# Tuning a minibinder against a Methanocella protein

The target is a glutamine amidotransferase domain-containing protein from Methanocella.

Target sequence: MTDASFISDRGNVFEAAFNEFGYTCQKIVPQAFGSPFCQPSKLLIVPSGFADPKYYKVLPALKRNKEKIAEFIKNGGIVLAFGAMLDDYEYDWLPMKLKYNMQFKTRNVRLIKPDSPAALLLEPGEKDCDGYFTEHDGETIMTLDDGRPVLVHKQYGKGHIIAASLHEYPSKKFIDWACSKERESLTI

Starting binder, 65 residues: MRNSPEKIRELEEFEERYEETMRKFREERDELIEKGNDNASLILPVENKMQRLKFDMRRYYRRLQ

In silico complex, binder last:
């Protein structure tokens, strides 16, 4: 059993961040994603830049397993998906409408919906943004100063989809919520 | 833990180095973008250094407490 999973064919800094707060985080290589060799978890993290094949090899595994991802969320799992870092991108492996444009810039971020669990992810203010969302069917939780969404939340069944076009670590408050002992660890 | 002047100076010096290093990384990223080198394979190595520095700073503060 693990608290969190991180899909990556590269290094993993999230393990140290989760271990700092007493949580476990397994790295899942793309070849093992969706297989019975992966331990159940409460939270799946998809890294910034996941869609650029020059950097990551994870996107085909996400697409191949989109039905398993949807089932994980429907049964109470949480997906934290960071920015694709590929321009004019659609997250077609998530059970939501979500479109993204890439734009790397340090920008001020405003909190719009403080009562959302996604608001726990990080504090508003100056953030290193990798883009913004151009279309979605969820809730906008945080925006740039000009109103462009950078943090989006959709509940799907019993679970949550949280998408962030921000290159920032999750806060302790978010990790405590997402990996709480009351949550069931689920297979993908 | 704010008990000694030496610890306060150490913290201030660490914060100054953090801010200067972060500024340099952001300048490096912005220069790549200005030259048209704005795909993830070129930008992410710089942004990952920034992210790691943020993590190290968070750990440093916690260990002082």
């Amino acid at each position: 059993m693990t608290d969190a999973s991180f899909i990556s064919d590269r290094g993993n800094v999230f393990e140290a961040a989760f271990n700092e707060f007493g949580y476990t985080c397994q790295k899942i290589v793309p070849q093992a994603f969706g297989s019975p060799f992966c331990q159940p978890s409460k939270l799946l993290i998809v890294p910034s830049g996941f869609a650029d094949p020059k950097y990551y090899k994870v996107l085909p595994a996400l697409k191949r397993n989109k039905e398993k991802i949807a089932e994980f969320i429907k049964n109470g799992g949480i997906v934290l998906a960071f920015g694709a870092m590929l321009d004019d991108y659609e997250y077609d492996w998530l059970p939501m409408k979500l479109k993204y444009n890439m734009q790397f810039k340090t920008r001020n971020v405003r909190l719009i919906k403080p009562d959302s669990p996604a608001a726990l992810l990080l504090e508003p203010g100056e953030k290193d943004c990798d883009g913004y969302f151009t279309e979605h069917d969820g809730e906008t939780i945080m925006t740039l100063d000009d109103g462009r969404p950078v943090l989006v939340h959709k509940q799907y069944g019993k679970g949550h989809i949280i998408a962030a076009s921000l290159h920032e670590y999750p806060s302790k408050k978010f990790i405590d919520w997402a990996c709480s002992k009351e949550r069931e660890s689920l297979t993908i | 833990m704010r008990n000694s002047p030496e610890k306060i100076r150490e913290l201030e010096e660490f914060e100054e180095r953090y801010e200067e290093t972060m500024r340099k990384f952001r300048e490096e990223r912005d220069e790549l973008i200005e030259k048209g080198n704005d795909n993830a394979s070129l930008i992410l190595p710089v942004e990952n250094k920034m992210q790691r520095l943020k993590f190290d700073m968070r750990r440093y503060y916690r260990r002082l407490q």

The target's site spans a loop region (S48, D52, Y55, M85, H167), a nonpolar patch (M102, F104), an acidic cluster (E126, D128, E168) and a helix face (V13, A16, A17, E20) beside Y169. The binder meets it with two helices. Every structure here is a model, and every outcome is predicted from those models rather than measured.

Mutations are always in the binder, and each mutant is compared with the parent sequence, the best design so far.

## 1. K54→Y + R59→K

Q: What does K54→Y + R59→K do?

A: Predicted binding is greatly reduced, with no reliable pose. In the parent, helix 2's K54 forms salt bridges with target D128 and E168, while its R59 only grazes target E20. Losing those bridges is the likelier cause.

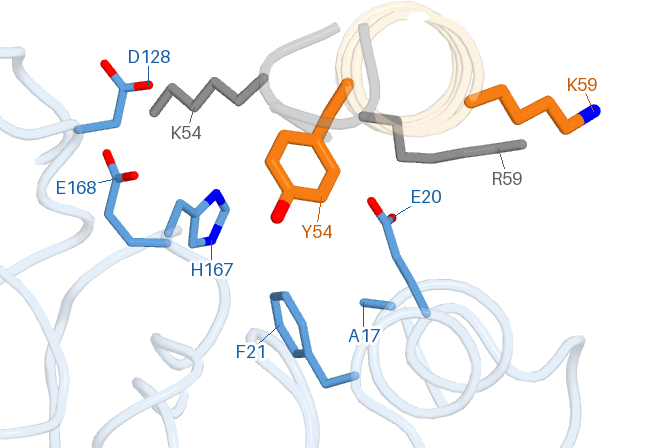
K54→Y + R59→K near target E20, D128 and E168, with old side chains gray, new ones orange and target residues blue. These views use one predicted model apiece and draw its polar contacts as dashes; the text goes by what most predictions agree on, which may be fewer bonds.

## 2. E13→A + D38→G

Q: How does E13→A + D38→G fare?

A: The calculation disfavors it. Binder position 13 makes no lasting contact, and loop position 38 loses only a faint touch on target F104. Glycine may loosen the loop, but these contacts explain little.

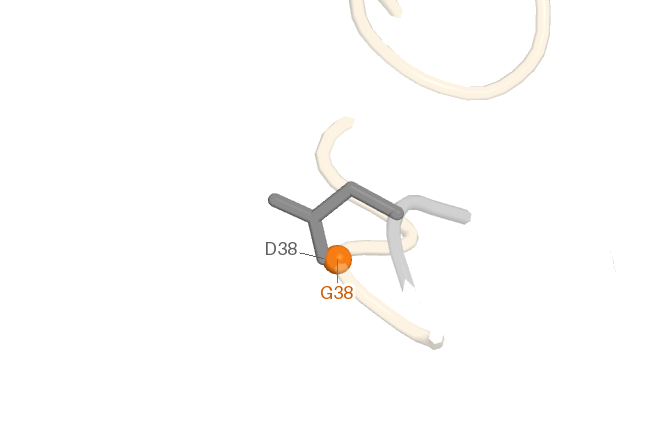
D38→G, with no target residue close enough to draw.

## 3. D38→Y + L44→E

Q: What follows from D38→Y + L44→E?

A: Predicted binding falls sharply. The tyrosine rests against target M102, while the glutamate gives up leucine's contact with target S48 and hydrogen-bonds to H167. Placing a charge against target Y55 and M85 may cost more than that bond returns.

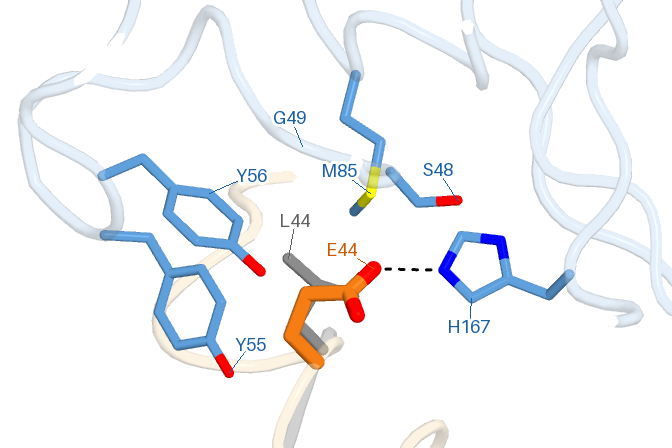
L44→E among target S48, Y55, M85 and H167.

## 4. N39→Q + K54→E + F55→Y

Q: What happens with N39→Q + K54→E + F55→Y?

A: The calculation strongly disfavors it and finds no dependable placement. Glutamate probably repels target D128 and E168, the lysine's former partners. The tyrosine also adds a hydroxyl where phenylalanine met target A16, A17 and Y169; binder N39 is peripheral.

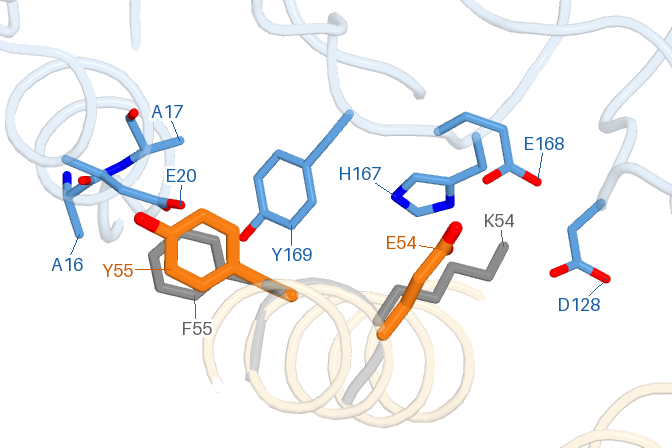
K54→E + F55→Y laid onto the parent's pose, near target D128, E168 and Y169.

## 5. I33→M + R52→E

Q: How does I33→M + R52→E compare?

A: Predicted binding is much reduced. Methionine keeps isoleucine's contact with target F104, the glutamate newly meets target V13, and binder Q51 loses its hydrogen bond to target H167. These shifts do not clearly explain so large a drop.

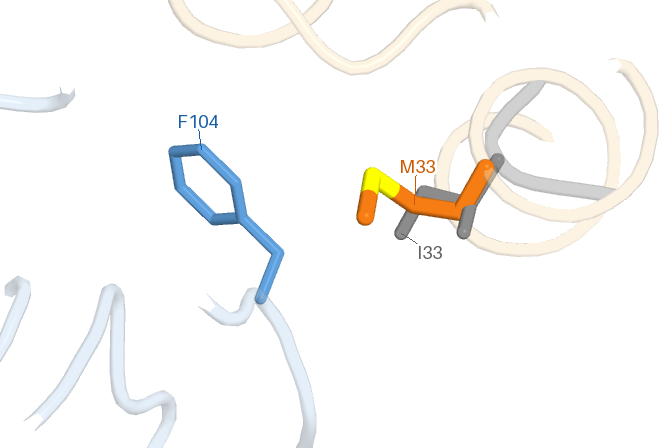
I33→M beside target F104.

## 6. R29→F + I43→T + K54→R

Q: What comes of R29→F + I43→T + K54→R?

A: Predicted binding drops steeply, leaving the pose uncertain. Phenylalanine cannot reproduce arginine's bonds to target T106 and D128, threonine offers target F104 less nonpolar surface, and the new arginine may fit the acidic cluster poorly. Any could contribute.

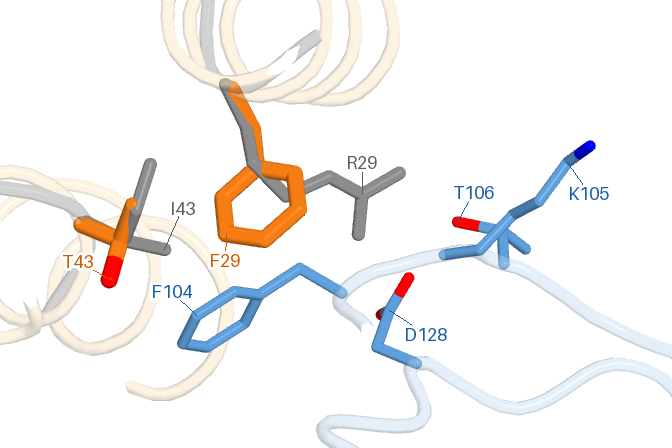
R29→F + I43→T laid onto the parent's pose, near target F104, T106 and D128.

## 7. L44→S + P45→V + K54→R

Q: And L44→S + P45→V + K54→R?

A: It is heavily disfavored by the calculation, with no trustworthy pose. The parent's L44 and P45 both lean on target Y55, so that packing may suffer. Arginine preserves lysine's charge, but its own effect cannot be separated.

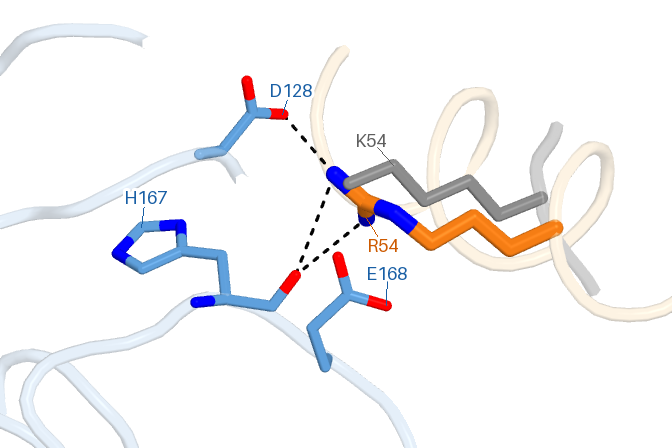
K54→R near target D128, H167 and E168.

## 8. S41→D + N48→F

Q: What does S41→D + N48→F do?

A: Predicted binding is greatly reduced, and no clear pose emerges. Phenylalanine cannot make asparagine's hydrogen bonds to target Y55 and H167. Aspartate, replacing a serine against target K54, might also repel target D52.

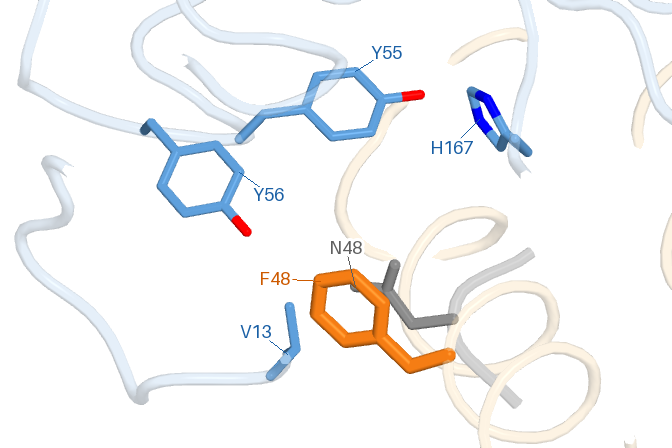
N48→F near target V13, Y55 and H167.

## 9. M50→Q + F55→E

Q: How does M50→Q + F55→E fare?

A: Predicted binding is reduced. Glutamine only brushes target D128, where methionine sat closely, and binder K54 loses its bridge to that aspartate. The glutamate keeps target Y169 but loses A16 and A17, and may be repelled by target E20.

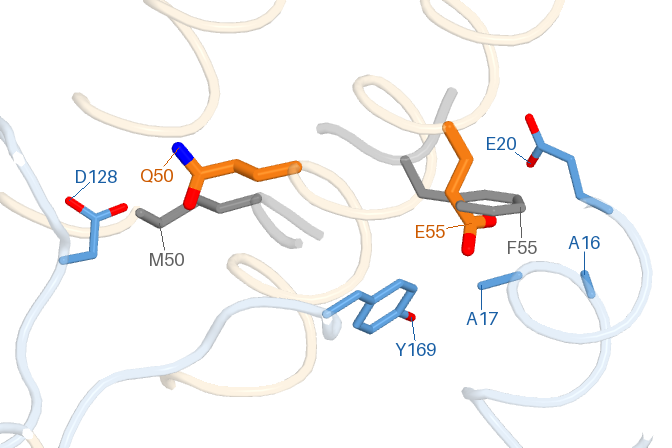
M50→Q + F55→E near target A16, A17, D128 and Y169.

## 10. A40→V + L44→N + R59→V

Q: What happens with A40→V + L44→N + R59→V?

A: Predicted binding is improved, and this becomes the parent sequence. Binder position 40 leaves target D52 and reaches M102 and F104. Asparagine keeps leucine's contacts with target Y55 and M85 and hydrogen-bonds to the S48 backbone, suggesting that a compact, neutral amide suits these loops. Binder V59 settles against target E20. No single mutation can take the credit.

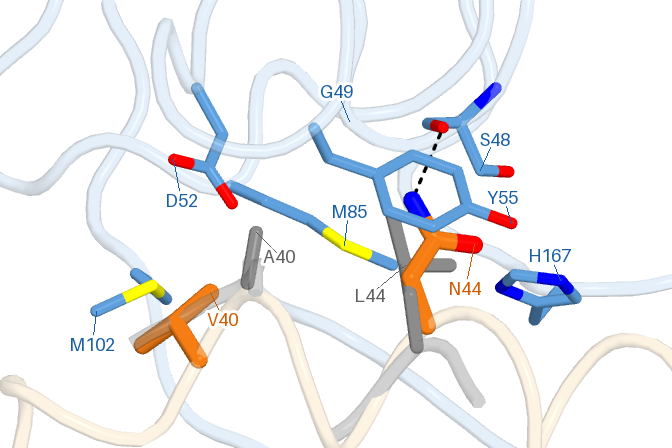
A40→V + L44→N among target S48, Y55, M85 and M102.

## 11. P45→E + E47→M

Q: What follows from P45→E + E47→M?

A: The calculation favors it, and both mutations carry forward. Where proline simply lay against target Y55, glutamate hydrogen-bonds to it and forms a salt bridge with target R10. Methionine retains target H167 and adds F104 and D128, plausibly helping by removing a negative charge beside the acidic cluster.

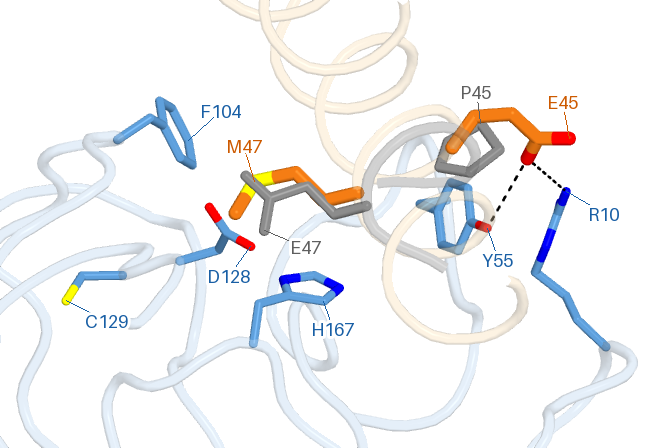
P45→E + E47→M near target R10, Y55, F104, D128 and H167.

## 12. N44→Y + E45→M

Q: How does N44→Y + E45→M compare?

A: Predicted binding is reduced. Tyrosine keeps the bond to target S48 and packs more widely, but loses the parent asparagine's hydrogen bond to target H167. Methionine abandons target R10 and Y55. Extra packing apparently cannot replace these polar contacts.

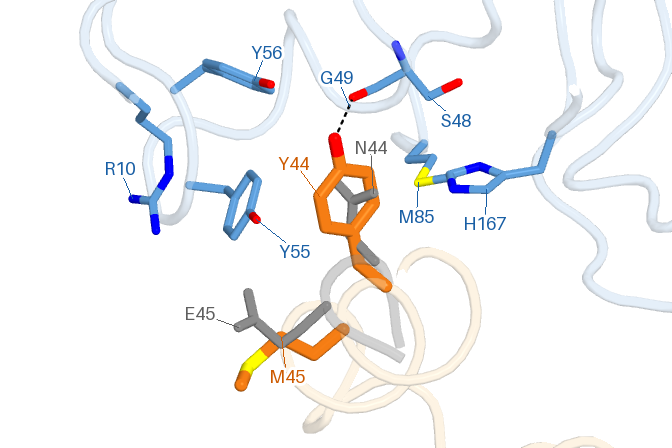
N44→Y + E45→M near target R10, S48, Y55 and H167.

## 13. I33→V + Q51→M

Q: What comes of I33→V + Q51→M?

A: Predicted binding improves, making this the parent sequence. Valine still touches target F104. Methionine gives up glutamine's hydrogen bond to the target's E168 backbone but adds H167 and Y169 to its contacts with V13 and E168. A flexible nonpolar chain may fit there better, though neither mutation is tested alone.

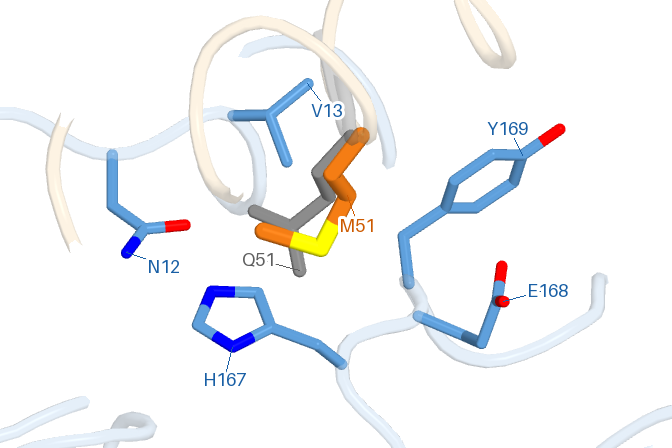
Q51→M among target V13, H167, E168 and Y169.

## 14. E15→K + T21→K

Q: What does E15→K + T21→K do?

A: Predicted binding is essentially unchanged, and the parent stays. Neither helix 1 position has a stable target contact before or after, which probably explains the indifference.

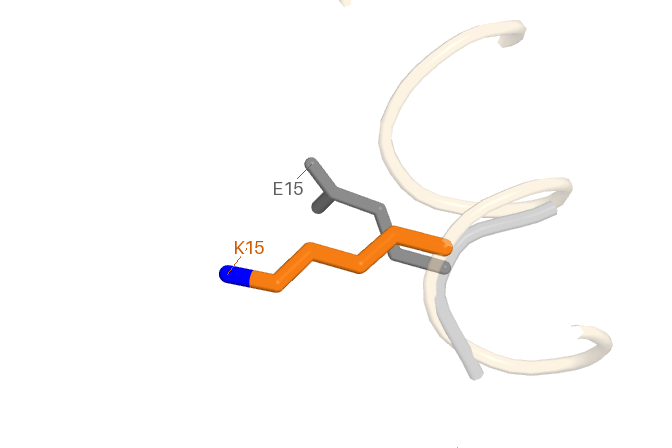
E15→K, with no target residue near enough to show.

## 15. R29→N + M51→W

Q: And R29→N + M51→W?

A: The calculation strongly disfavors it. The short asparagine loses arginine's salt bridge to target D128 and hydrogen bond to T106. Tryptophan trades target V13 and H167 for F14, and its bulk may explain why binder N48 loses its bond to target H167.

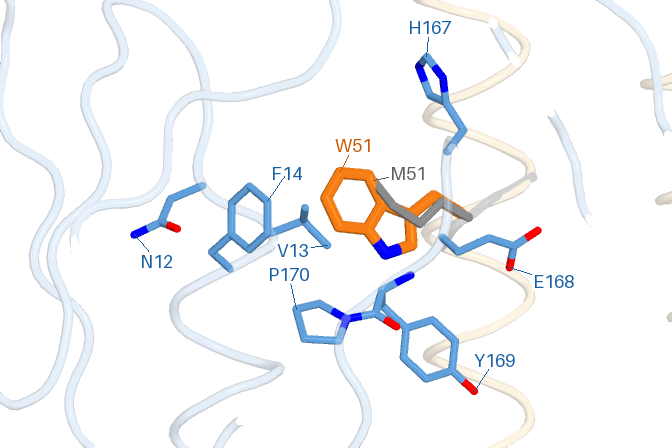
M51→W near target V13, F14, H167 and Y169.

## 16. D30→F + V40→F

Q: How does D30→F + V40→F fare?

A: Predicted binding is reduced. Binder position 30 loses a glancing contact with target F104. At binder position 40, phenylalanine keeps target M102 and F104 but loses M85, perhaps being too large to sit where valine does.

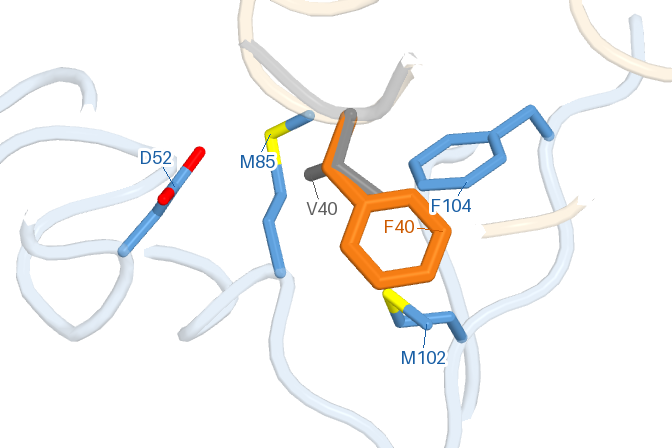
V40→F near target M85, M102 and F104.

## 17. N44→F + M51→Q + F55→V

Q: What happens with N44→F + M51→Q + F55→V?

A: A large reduction in binding is predicted. The new phenylalanine packs broadly but forfeits asparagine's hydrogen bonds to target S48 and H167. Glutamine loses target Y169, and valine loses target V13, A16 and E20. All three may contribute.

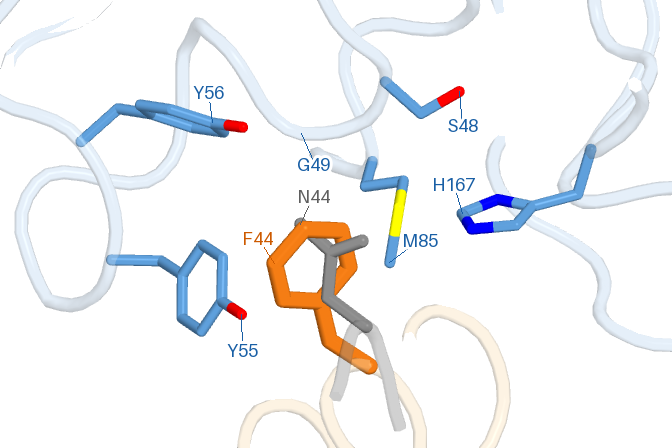
N44→F among target S48, Y55, Y56, M85 and H167.

## 18. E45→D + F55→K

Q: How does E45→D + F55→K compare?

A: Predicted binding is about the same, so the parent stays. This parent's E45 only rests on target Y55, whereas aspartate also hydrogen-bonds to it and pairs with target R10. Lysine loses target V13 and E20 but keeps A16, A17 and Y169, presumably through its long hydrocarbon stem. Gains and losses may cancel.

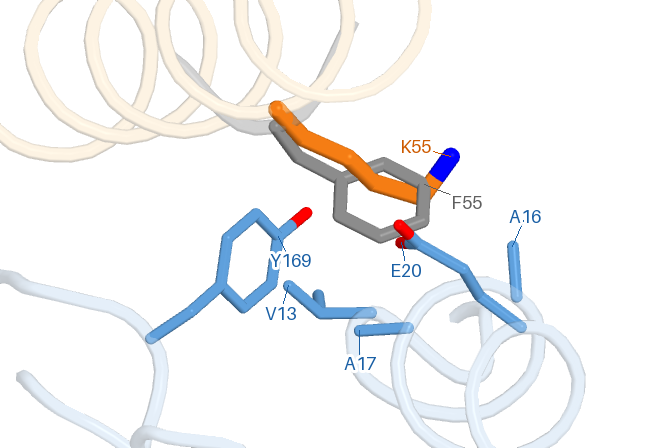
F55→K near target A16, A17, E20 and Y169.

## The final design

Mutant 13 is the best overall, with predicted binding greatly improved over the start and a confidently modelled interface. It carries I33→V + A40→V + L44→N + P45→E + E47→M + Q51→M + R59→V.

Final sequence: MRNSPEKIRELEEFEERYEETMRKFREERDELVEKGNDNVSLINEVMNKMMRLKFDMRVYYRRLQ

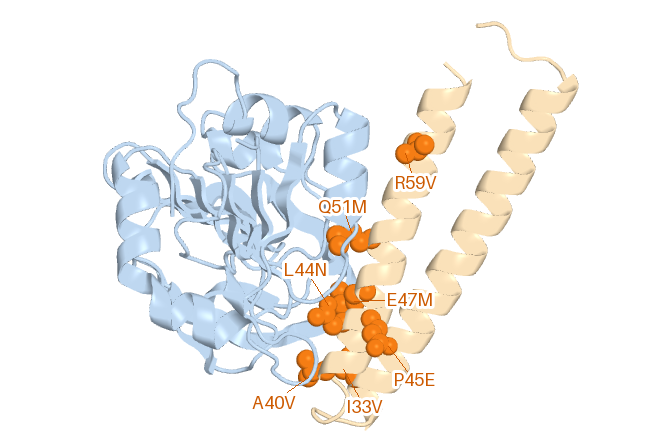
The final complex, with the target pale blue, the binder pale orange and side chains that differ from the start as orange spheres.

## What this target wants

The predictions favor positive residues at binder positions 26, 29 and 54, facing the acidic cluster. Every mutant replacing binder K54, even with arginine, lacks a reliable pose, although each carries other mutations.

At the target's loops, they favor neutral hydrogen-bonding side chains at binder positions 44 and 48, with an acid at 45. Elsewhere they favor modest nonpolar residues at binder positions 33, 40 and 43 around target F104, and methionines at binder positions 47, 50 and 51. Binder position 55 appears to need enough reach to cover target A16, A17 and Y169, as phenylalanine and lysine do.

Because mutations come in groups, the warnings are inferences: the predictions favor binders that avoid negative charge at 44, 54 and 55, aromatic bulk at 40, 44, 48 and 51, and loss of the arginine at 29.